# Fitting an antibody to the helices of a tetratricopeptide repeat protein

The site on this tetratricopeptide repeat protein from Planctomycetota mixes nonpolar side chains with charged and polar ones across a largely helical surface. An antibody has to cover the greasy patches while giving any polar group it buries a partner in place of water.

Target sequence: MSEQTPGKLYDAAMKLKAEGNLEGCVDALKNILTIDPNHVQTHMALGVHQQKLGRFEEAIFHAKKVSELEPTDAFSFTQLSVIYQRCGKIFEAEEAMARAREIQGTPQRH

Starting antibody Fv: VH: QVQLQESGPGLVKPSQTLSLTCSFSGFSLSTIADAVGWIRQPSGKGLEWLAHISGSGFTQYNPSLKSRLTISKDTSKNQVSLKITSVTAADTAVYFCARGDLLDLYFDSWGQGTLVTVSS VL: DIQMTQSTSSLSASVGDRVTITCRASQSIGDELNWYQQKPGKAVKLLIYWASRLASGVPSRFSGSGSGTDYTLTISSLQQEDFATYFCQQDYSRLPTFGQGTKLEIK

Modelled complex:
């Protein structure tokens, strides 16, 4: 019995990336979302890899999805901030980082 | 050329607080994604990640030790500090600091380590 | 937590040998697997990141492979300076964990 889980499909996608096939990796990652549309690791990977392909709107969409799925995890907003910055969205990057700090309880500055 | 160096007390008595400092050069901890972490190694044993802090101030801690750990940074001095409270003999180890990236946590530059012994 | 297992704690080899060191993850981690070299009294050195990519300055005799749960580090022709302890480490979960290490000893 070989039922494909999101984890096994993710491994297959990363193998394509390791072979230098970033387009194939992105397509395989999108296939995971047809099975589990809320698979956080897949959205995280799509944010990074779509950004590397220059598909900034798609990269931002997936990075934002991570923060929606894990809104109390400060890391989701730090990732979003980095993706915004790499995509040239400086004000949005600063806003996302401010949210990450609020979640972490960063010591107050006067 | 990135360099990191740990400093610590060498010997700490049980129940006290262990304080460690990582001083680094060749990079600054000022970008959102750059991070410095602490990893330890008890004698003859494997590596255990303790904590890391990014240029943005984002922190993560090893859940098994979280209540005893505090990581902080002083960006103007290029330093990161770690405190471990209520130490026991189990905290005897070589302590390393290392540079990583918040999104890709592979540690690409390490210090040489500093031995801390917890003993009466 | 994702547990990393290096089933071989020590391994004896001679200069010139082909050496393979293995690492197993307790769950799928994609390509989020890194390899490190440790020698006594020296800074730990990153060898391989993302399962198969050589870190800067690492000789081409080192290679990494694997995906999912099973990963290998290979040294194609062992050199005197390669006798060290080797650790794998995952960063899939953002809470890094290391294997117990494999010590490569002179035969």
């Amino acid at each position: 019995m070989s039922e494909q889980t999101p984890g096994k499909l993710y491994d297959a996608a990363m193998k394509l990336k390791a072979e230098g096939n970033l387009e194939g990796c992105v397509d395989a990652l999108k296939n995971i979302l047809t099975i589990d549309p809320n698979h956080v690791q897949t959205h995280m990977a799509l944010g990074v890899h779509q950004q590397k392909l220059g598909r900034f709107e798609e990269a931002i969409f997936h990075a934002k999805k991570v923060s929606e799925l894990e809104p109390t995890d400060a890391f989701s907003f730090t990732q979003l901030s980095v993706i915004y910055q790499r995509c040239g969205k400086i004000f949005e990057a600063e806003e996302a980082m401010a949210r990450a700090r609020e979640i972490q309880g960063t010591p107050q500055r006067h | 050329q990135v360099q990191l160096q740990e400093s610590g007390p060498g010997l700490v008595k049980p129940s006290q607080t262990l304080s460690l400092t990582c001083s680094f050069s060749g990079f600054s901890l000022s970008t959102i994604a750059d991070a410095v972490g602490w990893i330890r190694q008890p004698s003859g044993k494997g590596l255990e990640w303790l904590a890391h802090i990014s240029g943005s101030g984002f922190t993560q801690y090893n859940p098994s030790l979280k209540s005893r750990l505090t990581i902080s940074k002083d960006t103007s001095k290029n330093q990161v500090s770690l405190k471990i409270t209520s130490v026991t003999a189990a905290d005897t180890a070589v302590y390393f600091c290392a540079r990583g990236d918040l999104l890709d946590l592979y540690f690409d530059s390490w210090g040489q380590g500093t031995l801390v012994t917890v003993s009466s | 937590d994702i547990q990393m297992t290096q089933s071989t704690s020590s391994l004896s080899a001679s200069v010139g040998d082909r050496v393979t060191i293995t690492c197993r993850a307790s769950q799928s981690i994609g390509d989020e697997l890194n390899w490190y070299q440790q020698k006594p009294g020296k800074a730990v050195k990153l060898l391989i990141y993302w399962a198969s990519r050589l870190a800067s300055g690492v000789p081409s005799r080192f290679s990494g492979s694997g995906s999912g749960t099973d990963y290998t580090l290979t040294i194609s022709s062992l050199q005197q300076e390669d006798f060290a302890t080797y650790f794998c480490q995952q960063d899939y979960s953002r809470l890094p964990t290391f294997g117990q290490g494999t010590k490569l000893e002179i035969k």

Residues are numbered sequentially along each chain. Antibody residues are labelled heavy or light, and unlabelled ones belong to the target. All structures and binding outcomes here are computed, not measured. Each candidate is made from the baseline, the best design so far, and compared with it.

## Heavy CDR-H2

The first candidate carries heavy F58T, which on this prediction would make binding much weaker. The original phenylalanine lies against A74, F75, T78 and Q104. Threonine is short, branched and more polar, and may suit this patch poorly, but the candidate cannot be placed reliably on the target.

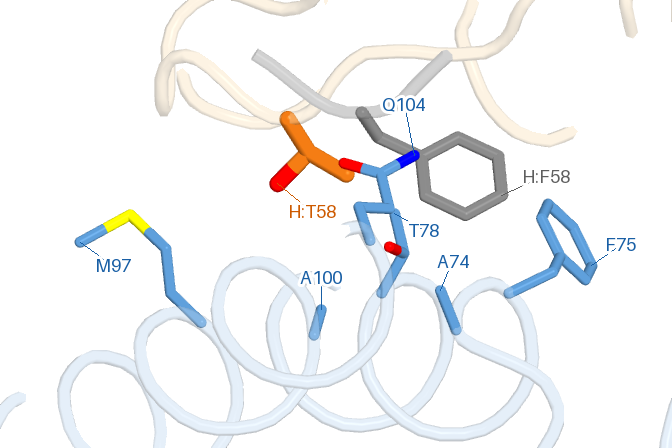
Heavy F58T, with the old side chain in gray, the new one in orange, and target residues including A74, F75, T78 and Q104 in blue. Dashes in these pictures mark polar contacts in a single prediction; some don't hold up in repeat predictions, and the text doesn't count them.

Computationally, the candidate carrying heavy F58I and light S28N binds less favorably than the baseline. Isoleucine keeps heavy 58 nonpolar but changes its shape, while asparagine replaces a serine that hydrogen bonds to D11. The resulting pose is uncertain, and neither mutation can be blamed alone.

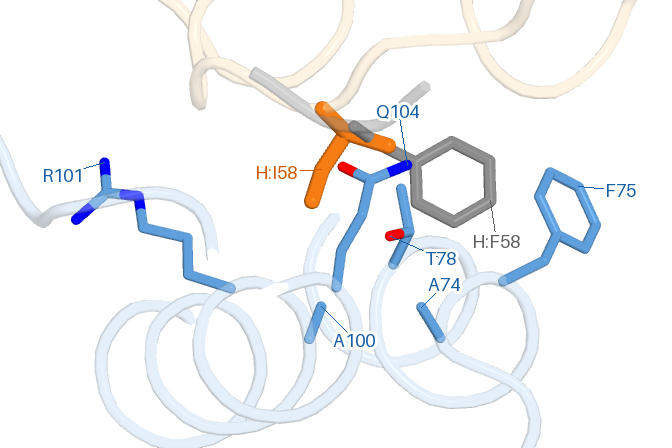
Heavy F58I beside target A74, F75, T78 and Q104.

The next mutation is heavy S56R, and the predicted hold is neither tighter nor looser. Arginine keeps the backbone hydrogen bond to R101 and trades packing against M97 for a salt bridge with E94. Elsewhere, heavy L102 leaves T78 and light D31 loses its salt bridge with K17, so gains and losses may cancel.

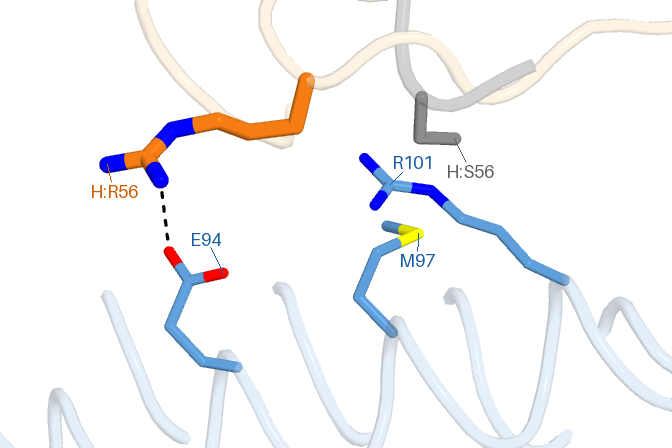
Heavy S56R with target E94, M97 and R101.

Heavy F58N would, as modelled, weaken binding greatly. A small polar amide replaces the ring that covers A74, F75, T78 and Q104. Amides are costly to bury without hydrogen-bond partners, though no dependable pose emerges to support that explanation.

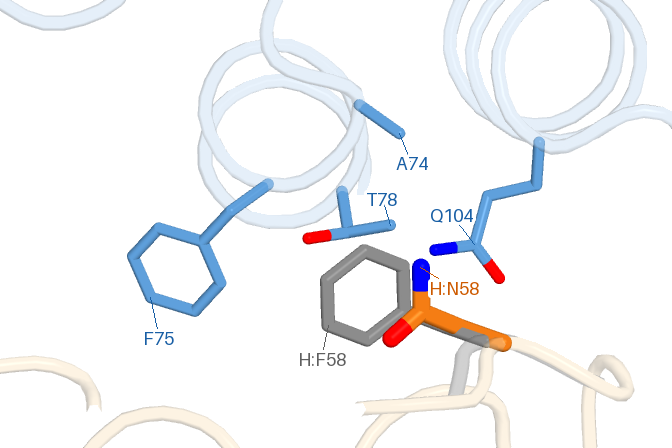
Heavy F58N, laid onto the earlier design's pose, near target A74, F75, T78 and Q104.

With heavy S56Y, computed binding is comparable to the baseline's. Tyrosine rests on M97 and keeps the backbone hydrogen bond to R101, just as serine does. The larger side chain finds no new partner, which may be why it adds nothing.

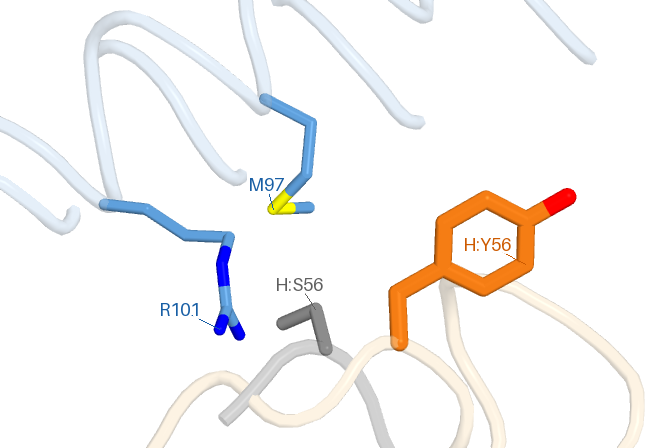
Heavy S56Y next to target M97 and R101.

## The loops around target F75 and V82

Heavy I32G and light R94E come together, and the expected effect is a looser hold. In the baseline, the isoleucine only grazes S81, V82, Q85 and M97, while the arginine lies against F75. Glycine makes a backbone more flexible and glutamate reverses a charge. Either could matter, but the candidate's placement is too uncertain to tell.

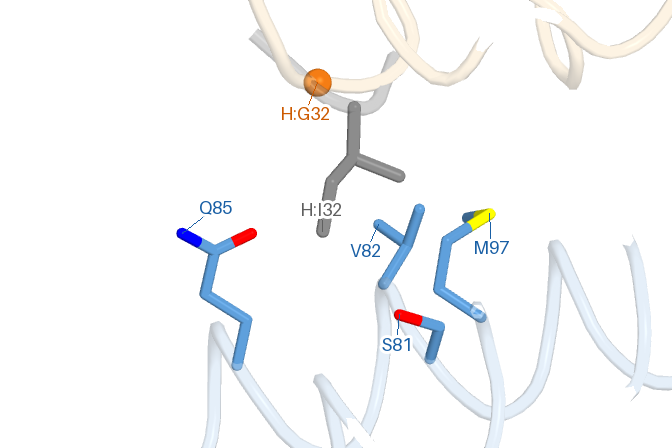
Heavy I32G, superimposed on the earlier design's pose, with target S81, V82, Q85 and M97.

Pairing heavy A33G with heavy F58Y would, on this prediction, make binding stronger. Glycine gives up most of alanine's contact with V82, and tyrosine covers the same A74, F75, T78 and Q104 as phenylalanine. Light R53 also gains a hydrogen bond to the backbone of K17. The credit cannot be divided between the mutations, and both pass into the new baseline.

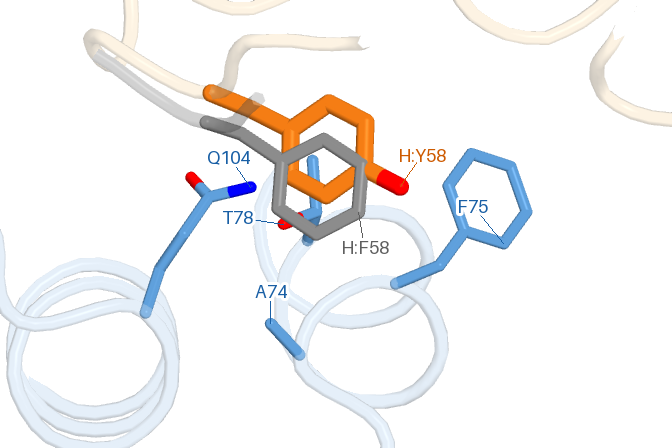
Heavy F58Y among target A74, F75, T78 and Q104.

The candidate with light R94F is computed to bind less favorably than this baseline, in which the arginine both leans on F75 and forms a salt bridge with D73. Phenylalanine touches both residues but cannot pair with the carboxylate. Light R53 picks up packing on A18, yet K17 loses its bonds to light D31 and light R53. The lost polar pairings probably outweigh what the ring offers.

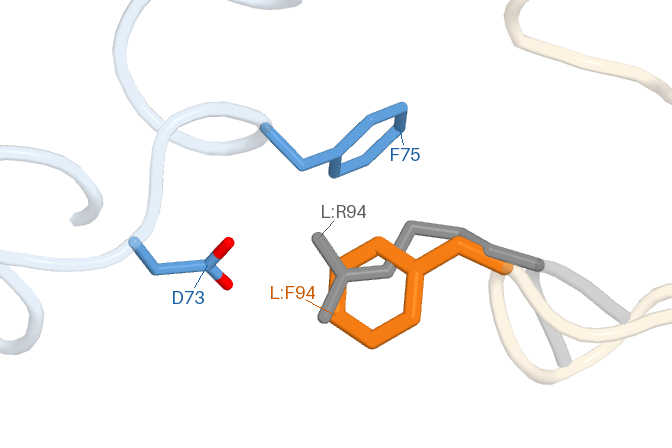
Light R94F with target D73 and F75.

For heavy I32P, the predicted hold is far tighter. Proline packs against S81, V82, Q85 and M97, as isoleucine does in the current baseline. Light D31 shifts from M14 to A18, and light R53 loses its hydrogen bond to K17. These contacts do not explain so large a gain. Proline restricts its own backbone, so it may hold the loop in a shape ready to bind. The mutation joins the baseline.

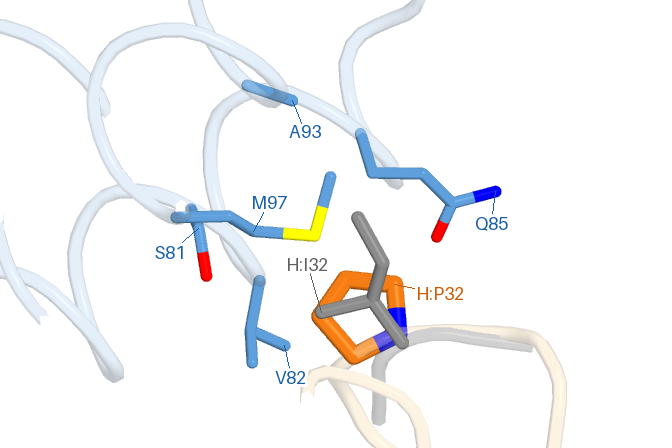
Heavy I32P beside target S81, V82, Q85 and M97.

Heavy L103V is predicted to make binding much weaker. Leucine reaches from CDR-H3 to V48, F75, Q79 and V82, whereas valine, one carbon shorter, retains only V48 and V82. Both are nonpolar, which suggests that reach and shape are what count here.

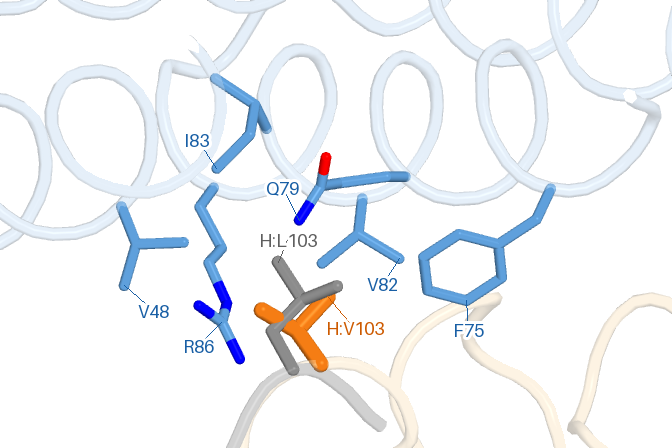
Heavy L103V with target residues including V48, F75, Q79 and V82.

## The light chain near target D11 and Q41

Computationally, the antibody carrying light G30S binds more favorably than the baseline. Glycine merely brushes D11 and M14, while serine settles against Y10, D11 and M14 and hydrogen bonds to D11. It appears to fill a small gap while offering the carboxylate a partner. This mutation is carried forward.

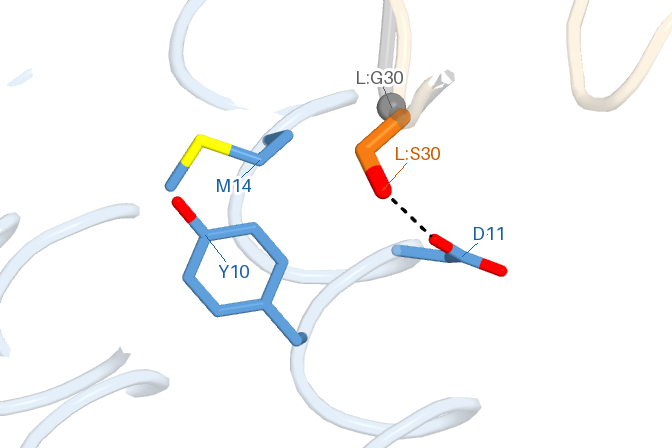
Light G30S near target Y10, D11 and M14.

The next mutations are heavy G57L and light S30T, and the modelled hold is looser. Leucine only skims R101, Q104, T106 and P107, where glycine skims Q104. Threonine keeps serine's packing but loses the hydrogen bond to D11. The bond from light S28 to D11 also goes, as does a salt bridge from light D31 to K15. The added methyl may unsettle CDR-L1, although the leucine could share the blame.

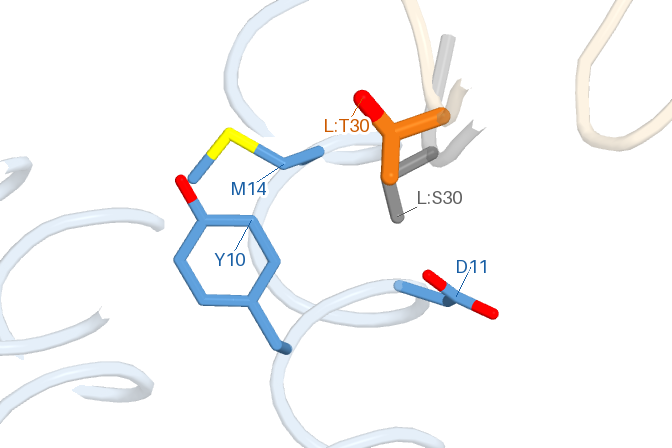
Light S30T with target Y10, D11 and M14.

On this prediction, light Y92H would leave binding about the same. Tyrosine packs against Q41 and hydrogen bonds to it, while histidine hardly reaches it. That interaction therefore seems to contribute little.

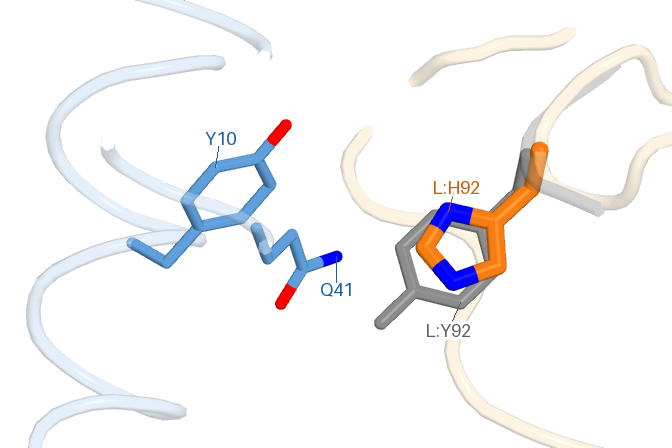
Light Y92H beside target Y10 and Q41.

## Across the heavy and light loops

With heavy G33Y, computed binding is far less favorable than the baseline's. Tyrosine presses on V82 and R86, which glycine scarcely meets, and heavy L102 gains contact with F75. However, heavy P32 loses S81 and M97, and heavy L103 loses V82. The bulky ring seems to make its own contacts by displacing its neighbors.

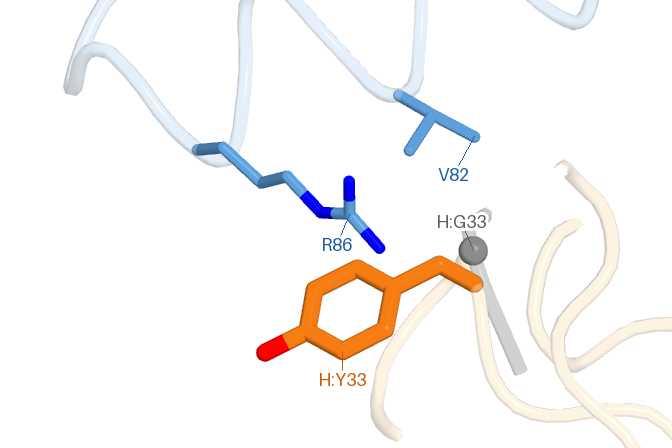
Heavy G33Y next to target V82 and R86.

Heavy Y58F is combined with light E32Y, and the predicted effect is a looser hold. Phenylalanine preserves the packing at heavy 58. The light-chain tyrosine meets Y10 and M14 and hydrogen bonds to Y10, but gives up glutamate's salt bridge with K17. Heavy P32 also loses M97. The missing charge pair is a plausible cause, though neither mutation is tested alone.

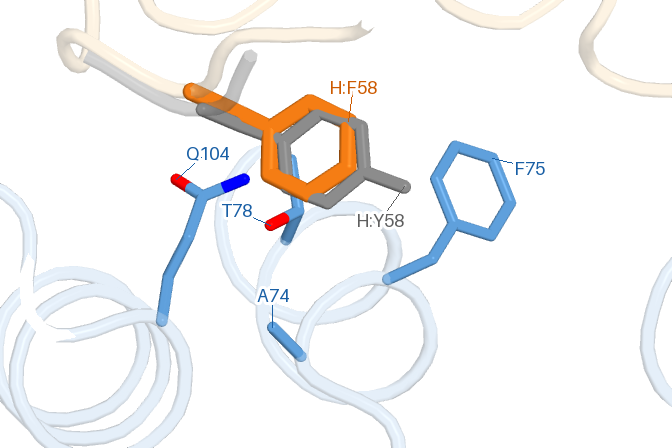
Heavy Y58F with target A74, F75, T78 and Q104.

Light Y92F would, as modelled, make no real difference to binding. The ring stays against Q41, and the hydrogen bond disappears with the hydroxyl. As with histidine, the bond appears dispensable, perhaps because water serves Q41 equally well.

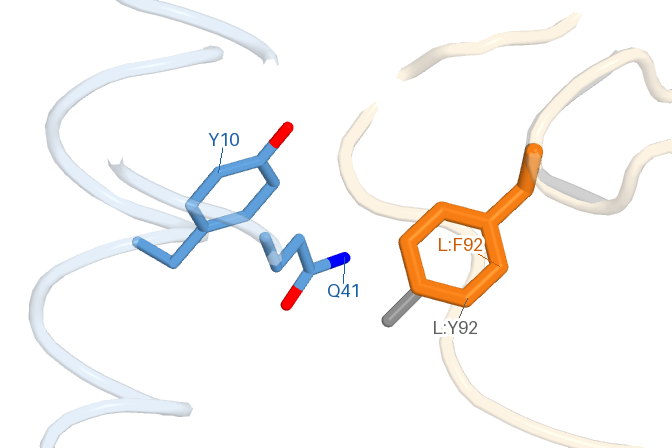
Light Y92F near target Y10 and Q41.

Computationally, the candidate carrying heavy S56W and light W50Y binds comparably to the baseline. The new tryptophan spreads over A93, E94 and M97 but lacks the backbone hydrogen bond to R101. The new tyrosine keeps contact with K17, adds A18 and hydrogen bonds to K52, while heavy P32 loses M97. These exchanges may simply offset one another.

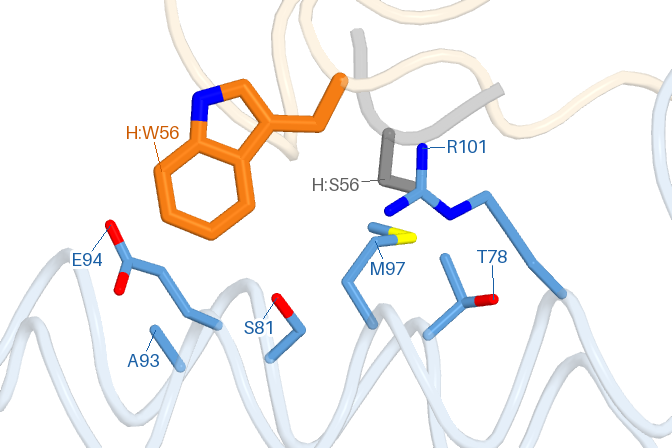
Heavy S56W with target residues including A93, E94, M97 and R101.

With heavy Y58A, the expected hold is neither tighter nor looser. Alanine abandons A74, F75, T78 and Q104 and touches M97 instead. Heavy T31 gains packing on Q85, while heavy P32 loses M97 and heavy T59 loses its backbone hydrogen bond to Q104. The contacts do not explain this tolerance, given the earlier losses at heavy 58. The mutations adopted since then may make the ring less necessary, or alanine may simply be easier to accommodate.

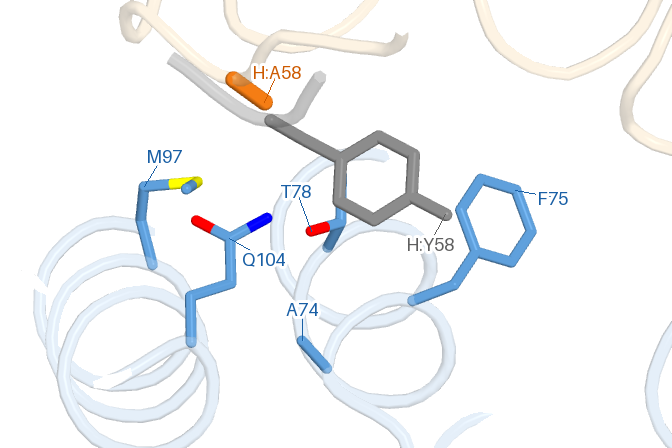
Heavy Y58A among target A74, F75, T78, M97 and Q104.

## The whole interface

The best design carries heavy I32P, heavy A33G, heavy F58Y and light G30S. It is predicted to bind far better than the starting antibody, and its interface is modelled with confidence.

Final sequence: VH: QVQLQESGPGLVKPSQTLSLTCSFSGFSLSTPGDAVGWIRQPSGKGLEWLAHISGSGYTQYNPSLKSRLTISKDTSKNQVSLKITSVTAADTAVYFCARGDLLDLYFDSWGQGTLVTVSS VL: DIQMTQSTSSLSASVGDRVTITCRASQSISDELNWYQQKPGKAVKLLIYWASRLASGVPSRFSGSGSGTDYTLTISSLQQEDFATYFCQQDYSRLPTFGQGTKLEIK

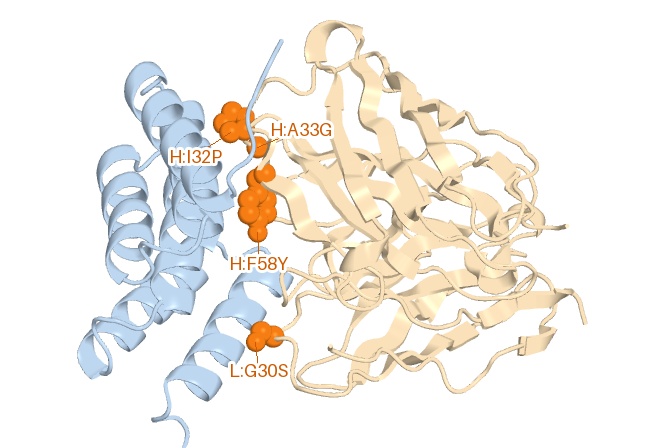
The final complex, with the target in pale blue, the antibody in pale orange, and side chains that differ from the start as orange spheres.

The predictions favor a closely fitted nonpolar center. Proline at heavy 32 lies against S81, V82, Q85 and M97, and leucine at heavy 103 spans V48, F75, Q79 and V82, with a very small residue at heavy 33 apparently leaving room for both. Tyrosine suits heavy 58, although alanine does about as well in the final design.

Around that center, they favor matched polar partners: serine at light 30 for D11, arginine at light 94 for D73 and, less certainly, glutamate at light 32 for K17. Salt bridges from heavy D101 to R86 and heavy D104 to K52 also appear in the model, but no mutation tests them. Heavy 56 and light 92 accept the substitutions tried without a predicted gain.

The predictions argue against shortening heavy 103 to valine, crowding heavy 33 with tyrosine, replacing light R94 with phenylalanine and, at least in the starting antibody, putting threonine or asparagine at heavy 58. On this surface, added bulk seems to bring little when it costs contacts that are already in place.